# Reading the interface between a minibinder and a Streptomyces protein

The starting design was a helical minibinder of 78 residues, modelled against an aminoglycoside adenylyltransferase domain-containing protein from Streptomyces. Every structure and binding effect described here is a computational prediction, not a measurement.

Target sequence: MIAASDTAKLLGAIRESVREHSDGEGHLADNRVLNGCRSVAFCCTQQWVAKRRAGRDVAAVSVEFRPLIEAAMQSFERPRSAAEPLPADAVREFLGWVGDRVEKAIGAAGA

Starting binder: MSERAREILRRKLGPDARRRLQEFKVASFNVELGLEMAKELLRELGKSPEVREALIEFIRDLGGFFDAEEVVREALSS

Predicted structure:
Amino acid sequence: MIAASDTAKLLGAIRESVREHSDGEGHLADNRVLNGCRSVAFCCTQQWVAKRRAGRDVAAVSVEFRPLIEAAMQSFERPRSAAEPLPADAVREFLGWVGDRVEKAIGAAGA
Amino acid sequence: MSERAREILRRKLGPDARRRLQEFKVASFNVELGLEMAKELLRELGKSPEVREALIEFIRDLGGFFDAEEVVREALSS
Repeated sequence: MIAASDTAKLLGAIRESVREHSDGEGHLADNRVLNGCRSVAFCCTQQWVAKRRAGRDVAAVSVEFRPLIEAAMQSFERPRSAAEPLPADAVREFLGWVGDRVEKAIGAAGA
Repeated sequence: MSERAREILRRKLGPDARRRLQEFKVASFNVELGLEMAKELLRELGKSPEVREALIEFIRDLGGFFDAEEVVREALSS
């Protein structure tokens, strides 16, 4: 378990990293989606989990983003050279949603 | 990461090295810091091929937004 003051610092770092990597294009889009899932999982549980576990957990509760997250997990299971493109607009939309959740978590921690 | 890789790291790394792995899991969300820590881990702890392969799995599964394949190439290029 991470202490509350460390949590606020980590949420700030997560916000910056999600913001910097919210472009939906490129061969790393699957990695970006899965790290978004890890960010949401951290907001909920204050624990860092592996990319596949985070993907399953977030897909289980997000009907809207489930197809995207499942595609990212499928791509992640393949070698990098065999990764398939993800829909760039969907990736940007998901990472925007992740950023909003991180902002809410920061506000709650700051209060 | 595979159960084999997890066991290798548990058995082959000392407590200080294992603490560095835990710190990396969080720090790696900062791309610059994560790149430096991953290179250090590979260069300092990945002397045997067995441990090196396990570290590469760890970096891929538990690292942040950076490109793990690129980091491995840079770490091995001196």

From the binder's second helix, Val26 rested on target Leu10 and Trp48, while Phe29 lay against target Ile14, Asn35, Arg38 and Trp48. Binder residues 60 to 62, at the end of the fourth helix, met a target surface that included Arg38, Lys51 and Arg52. In the following loop, binder Gly63 and Gly64 made backbone hydrogen bonds, and Phe65 sat among target Ser17, Val18, His21, Arg32 and Asn35.

Each round made one substitution in the baseline, the best design up to that point, and was compared with it.

## The central loop and the helices beside it

Round 1 tried F65W, and predicted affinity was lower. Besides filling its site, binder Phe65 had made a backbone hydrogen bond to target Asn31. The tryptophan variant could not be placed on the target with confidence, so its contacts are unknown. The larger ring may have been difficult to accommodate.

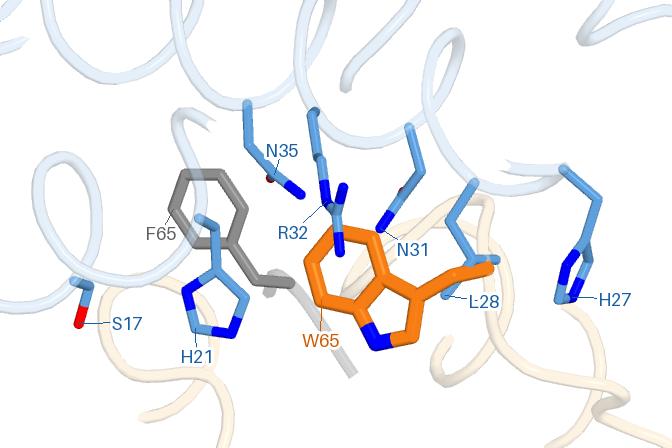
F65W laid onto the earlier design's pose near target Ser17, His21, Arg32 and Asn35, with the old side chain gray, the new one orange and target residues blue. The close-ups each come from a single predicted structure, whose polar contacts are dashed; only those that persist from model to model count as bonds in the text.

D61K, in round 2, was strongly disfavored by the calculation. Binder Asp61 had formed a salt bridge with target Arg52, and the variant yielded no reliable pose. Reversing the charge probably turned an attraction into a repulsion.

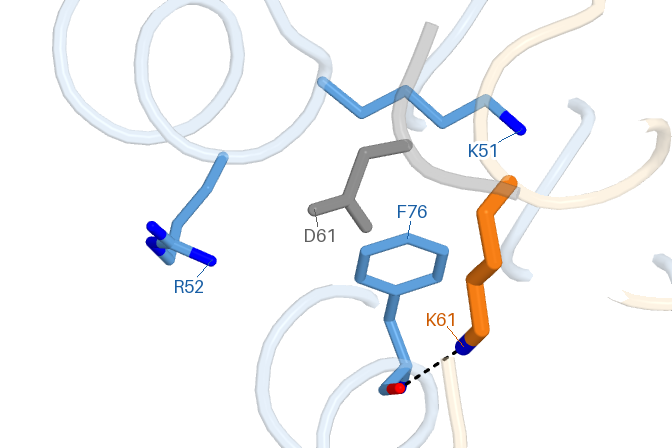
D61K beside target Lys51, Arg52 and Phe76.

With V26L in round 3, predicted affinity fell sharply. Binder Val26 had touched target Leu10 and Trp48, but with leucine the model settled on no dependable arrangement. Both residues are hydrophobic, so the difficulty may have been leucine's greater length or different branching.

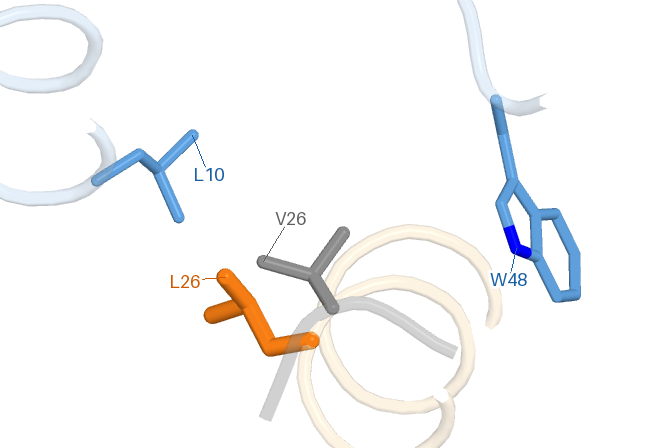
V26L with target Leu10 and Trp48.

Round 4 introduced L62N, which the calculation favored. Binder Asn62 kept the backbone hydrogen bond to target Arg38 and gave up leucine's contact with Ala50. Elsewhere, binder Lys25 gained a backbone hydrogen bond to target Trp48, and binder Asp61 bonded to the backbone of target Arg52. The smaller, polar side chain may have let its neighbors settle more closely. L62N joined the baseline.

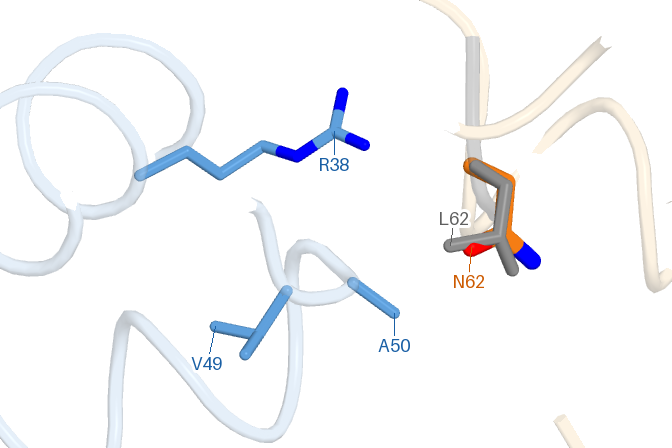
L62N near target Arg38, Val49 and Ala50.

In round 5, F65M gave a much lower predicted affinity. Methionine lay against target His21, Asn31, Arg32 and Asn35 but did not reach Ser17 or Val18. Backbone hydrogen bonds to target Asn31 from binder residues 64 and 65 disappeared, as did the one from binder Phe29 to target Ser17, although new contacts formed with target Lys51 and Arg80. In this baseline, a flexible chain apparently supported the loop less well than a flat ring.

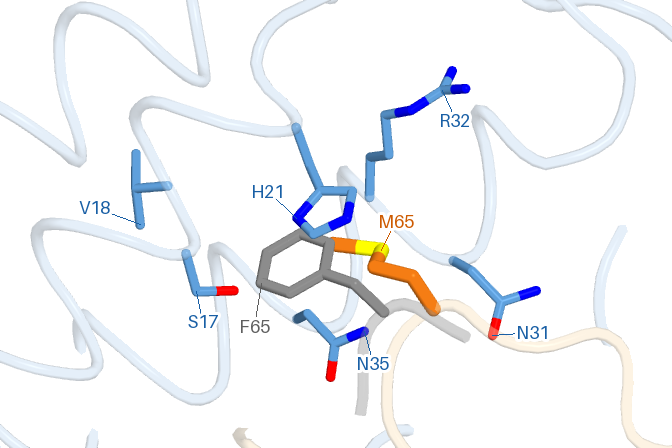
F65M among target Ser17, Val18, His21, Asn31, Arg32 and Asn35.

## The edge near target Arg80

The calculation strongly disfavored E69Y in round 6. Binder Glu69, in the fifth helix, had both leaned on target Arg80 and formed a salt bridge with it. Tyrosine preserved only the packing, which suggests that the negative charge was the valuable part.

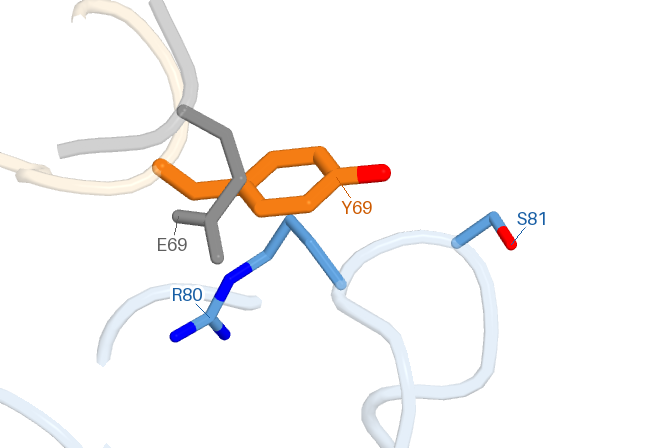
E69Y next to target Arg80 and Ser81.

Predicted affinity rose with R60K in round 7. Like arginine, binder Lys60 packed against target Phe76, hydrogen-bonded to its backbone and kept a backbone bond to Lys51. It remained near the positive charge of target Arg52 but was no longer close to Arg80, plausibly easing repulsion. Packing also appeared between binder Val26 and target Trp48, binder Asp61 and target Ala50, and binder Asp67 and target Arg80. R60K was carried forward alongside L62N.

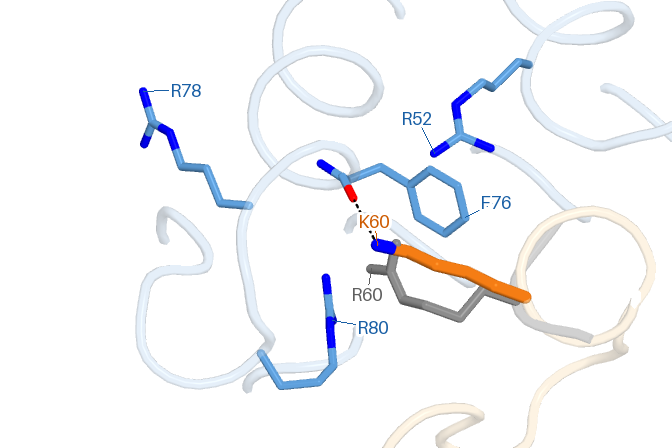
R60K with target Arg52, Phe76, Arg78 and Arg80.

## The patch around target Trp48 and the surrounding structure

Round 8 brought F29L, and predicted affinity was higher. Binder Leu29 retained the packing on target Ile14 and Trp48 and the backbone bond to Ser17, while exchanging contacts with Asn35 and Arg38 for one with Leu10. Its packing partners were now all hydrophobic, a likely better match for a nonpolar side chain. Binder Gly64 gained a backbone bond to target Lys51, and binder Val26 lost touch with target Trp48. The baseline now held L62N, R60K and F29L.

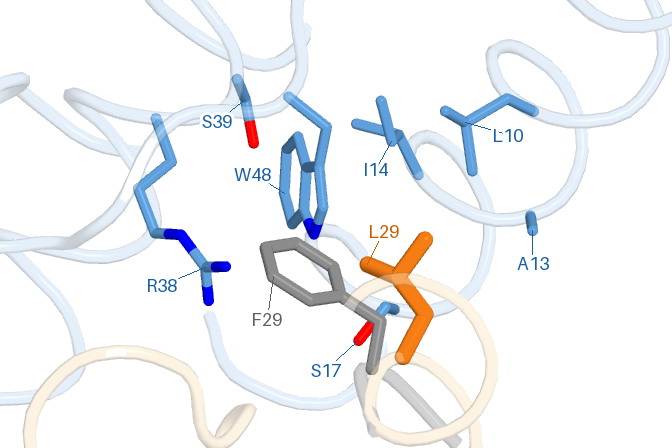
F29L among target Leu10, Ile14, Ser17, Arg38 and Trp48.

E36R was disfavored by the calculation in round 9. Neither side chain at this position in the binder's third helix touched the target consistently. Even so, backbone bonds were lost from binder Leu29 to target Ser17 and from binder Gly64 and Phe65 to target Asn31. The effect was presumably indirect, perhaps through the binder's shape or its more positive charge.

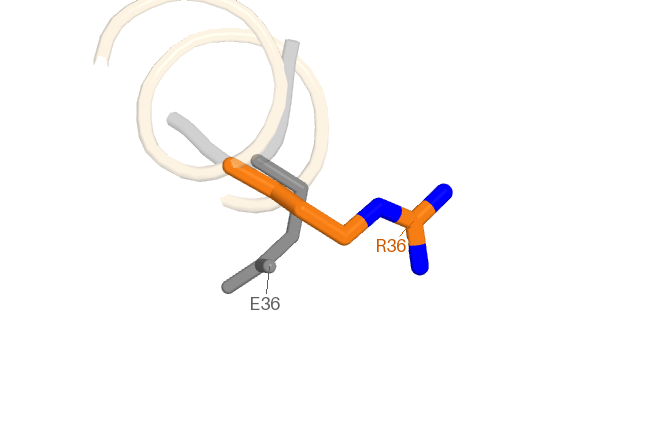
E36R, with no target residue close enough to be drawn.

Round 10 repeated F65M on the updated baseline, and predicted affinity was essentially unchanged. Methionine again missed target Ser17 and Val18, and the backbone bonds to Asn31 and Ser17 again vanished. Binder Leu29 also lost contact with target Leu10. These contacts do not explain why the result was so much milder than in round 5, though R60K and F29L had been added in between. Phe65 stayed in the baseline.

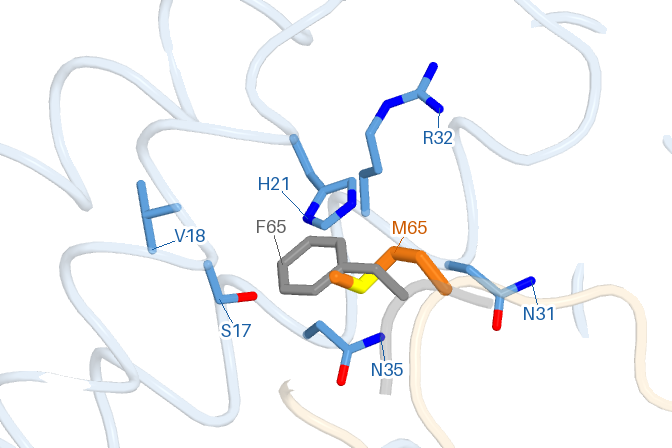
F65M in the updated baseline, with target Ser17, Val18, His21, Asn31, Arg32 and Asn35.

## The contact with target Lys51 and Arg52

For D61S, in round 11, predicted affinity was far lower. Binder Asp61 had been packing on target Ala50 and Arg52, bonding to the backbones of Lys51 and Arg52, and forming its salt bridge with Arg52. Serine kept only the hydrogen bond between its own backbone and that of Lys51, and binder Gly64 lost its bond to that same target residue. A small, neutral hydroxyl seemed unable to replace the carboxylate.

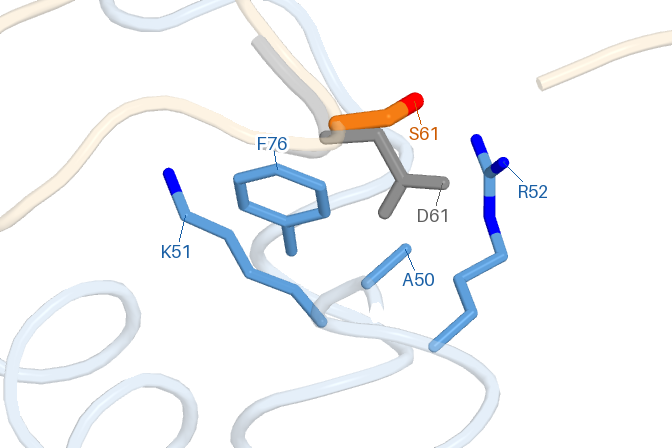
D61S beside target Ala50, Lys51, Arg52 and Phe76.

Round 12 tested D61E, which the calculation disfavored. Glutamate preserved the salt bridge and packing with target Arg52, but lost the Ala50 contact and the side-chain bonds to the target backbone. Contacts from binder Leu29 to target Leu10 and binder Gly64 to target Lys51 also lapsed. The penalty was smaller than for lysine or serine, suggesting that negative charge mattered here and that aspartate's shorter reach positioned it best.

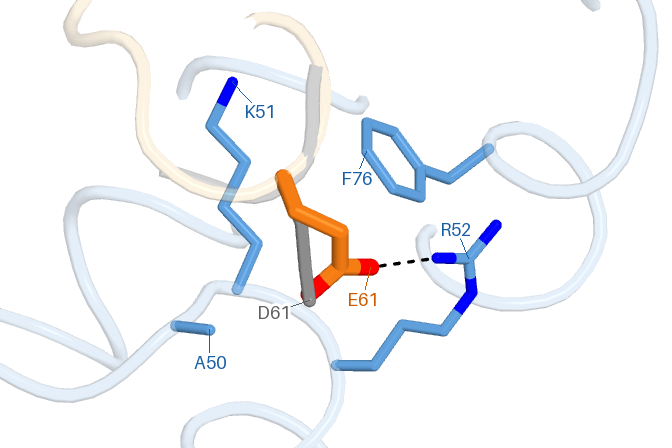
D61E beside target Ala50, Lys51, Arg52 and Phe76.

## Positions off the contact surface

L33I left predicted affinity about level in round 13. Neither residue at this site in the binder's third helix made lasting contact with the target, so a swap between similar hydrophobic side chains had little to alter. Leu33 was retained.

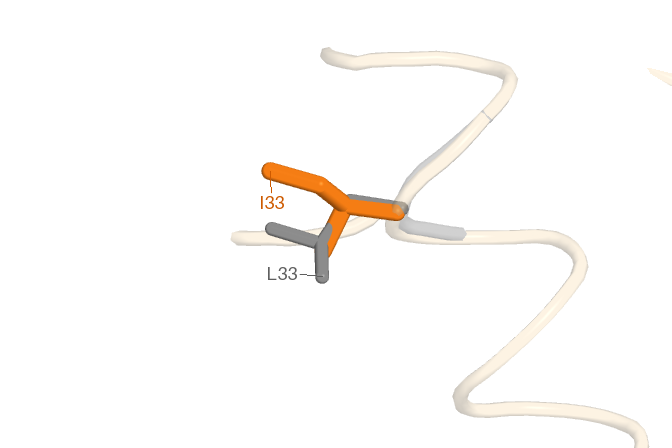
L33I, with no target residue near enough to show.

In round 14, the calculation was similarly indifferent to K47H. This binder loop position did not engage the target steadily as either lysine or histidine, and the baseline kept Lys47.

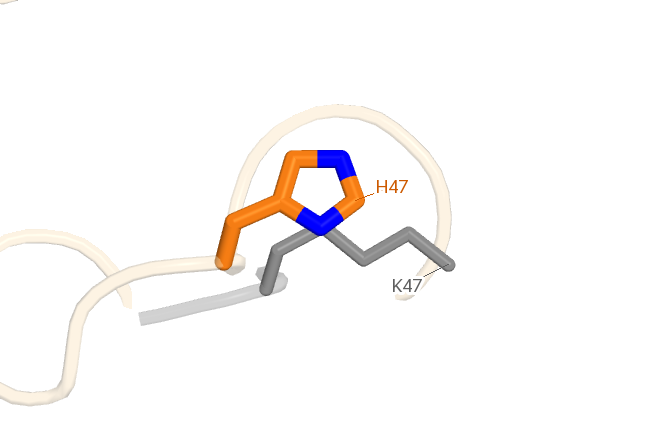
K47H, with no target residue within drawing range.

## The sites around target Ile14, Phe76 and Trp48

Predicted affinity dropped steeply with L29T in round 15. Threonine still touched target Leu10 and Trp48 and kept the backbone bond to Ser17, but it lost Ile14. The bond from binder Gly64 to target Lys51 went too. Threonine was probably too short and polar to fill the hydrophobic patch.

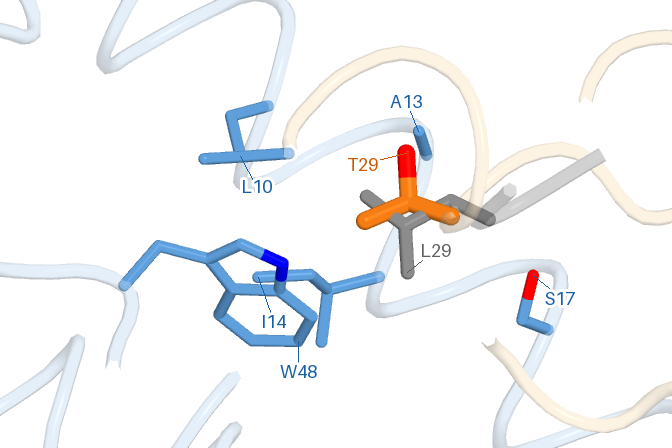
L29T with target Leu10, Ala13, Ile14, Ser17 and Trp48.

Round 16 made K60H, and the calculation heavily disfavored it. Histidine maintained the contacts with target Lys51 and Phe76 and even removed the like-charge pairing with Arg52. The only hydrogen bond lost was from the backbone of binder Phe65 to target Asn31, which hardly explains so large a decline. Relieving repulsion was evidently not enough, and the rigid ring may have fitted less well than the flexible chains of lysine and arginine.

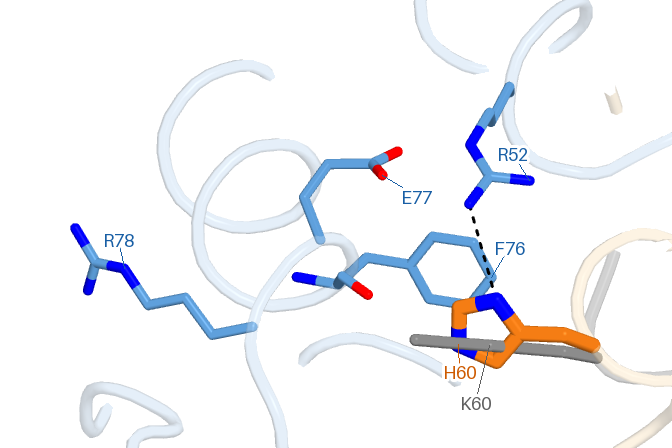
K60H near target Arg52, Phe76, Glu77 and Arg78.

K25Y, in round 17, lowered predicted affinity greatly. Binder Tyr25 kept lysine's backbone hydrogen bond to target Trp48 and added packing against that residue. The contacts offer no reason for the decline, and they show that extra aromatic packing need not improve a prediction.

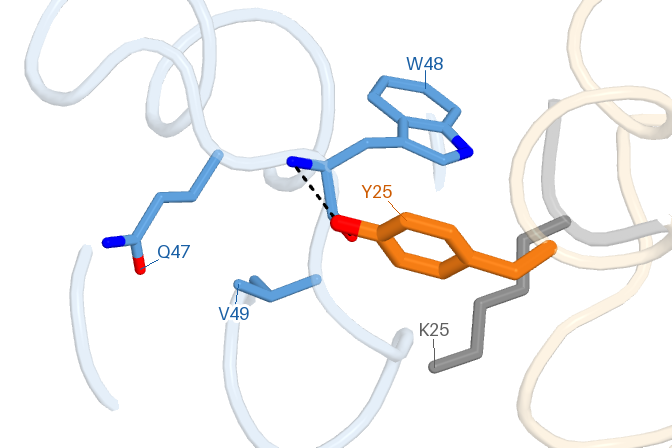
K25Y alongside target Gln47, Trp48 and Val49.

Round 18 tried L29E, which was disfavored by the calculation. Glutamate packed on target Ala13, Ile14, Ser17 and Trp48 and hydrogen-bonded to Ser17 and Asn35. It lost target Leu10, however, and binder Gly64 lost its backbone bond to target Asn35. Placing a charge against hydrophobic residues was probably costly, while reaching Ile14 and making polar bonds may explain why glutamate fared less poorly than threonine.

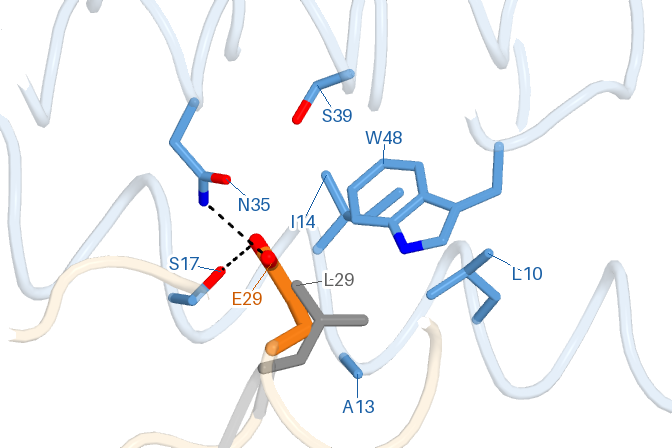
L29E among target Leu10, Ala13, Ile14, Ser17, Asn35 and Trp48.

## What the target wants from a binder

The best design combined F29L, R60K and L62N. Its predicted affinity was much higher than that of the starting design, and its interface was modelled with confidence.

Final binder: MSERAREILRRKLGPDARRRLQEFKVASLNVELGLEMAKELLRELGKSPEVREALIEFIKDNGGFFDAEEVVREALSS

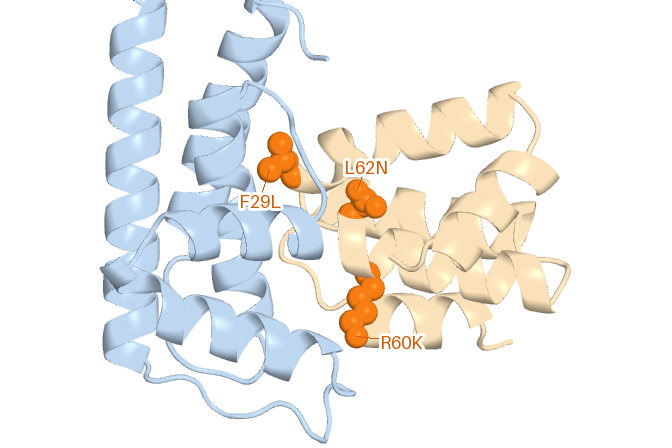
The final complex, with the target pale blue, the binder pale orange and the side chains that differ from the start as orange spheres.

The predictions favor a medium-sized hydrophobic side chain at binder position 29, where leucine spanned target Leu10, Ile14 and Trp48. At position 61 they favor aspartate, which paired with target Arg52 and bonded to the neighboring backbone. Lysine suited position 60 against target Phe76, the small polar asparagine suited position 62, and glutamate outperformed tyrosine at position 69 beside target Arg80.

In the binder's central loop, Gly63 and Gly64 supplied backbone bonds to target Asn31, Asn35, Arg38 and Lys51, while Asp67 met target His27 and Leu28, though these positions were never varied. Phenylalanine was the most dependable choice at position 65, since methionine matched it in only one of two baselines.

The calculations argue against bulkier replacements such as tyrosine at binder position 25, leucine at 26 and tryptophan at 65. They also disfavor polar residues at 29, histidine at 60, and removing, reversing or extending the acidic side chain at 61. Away from the interface, the changes at 33 and 47 were tolerated but the charge reversal at 36 was not, so even a residue with no steady target contact can influence predicted affinity.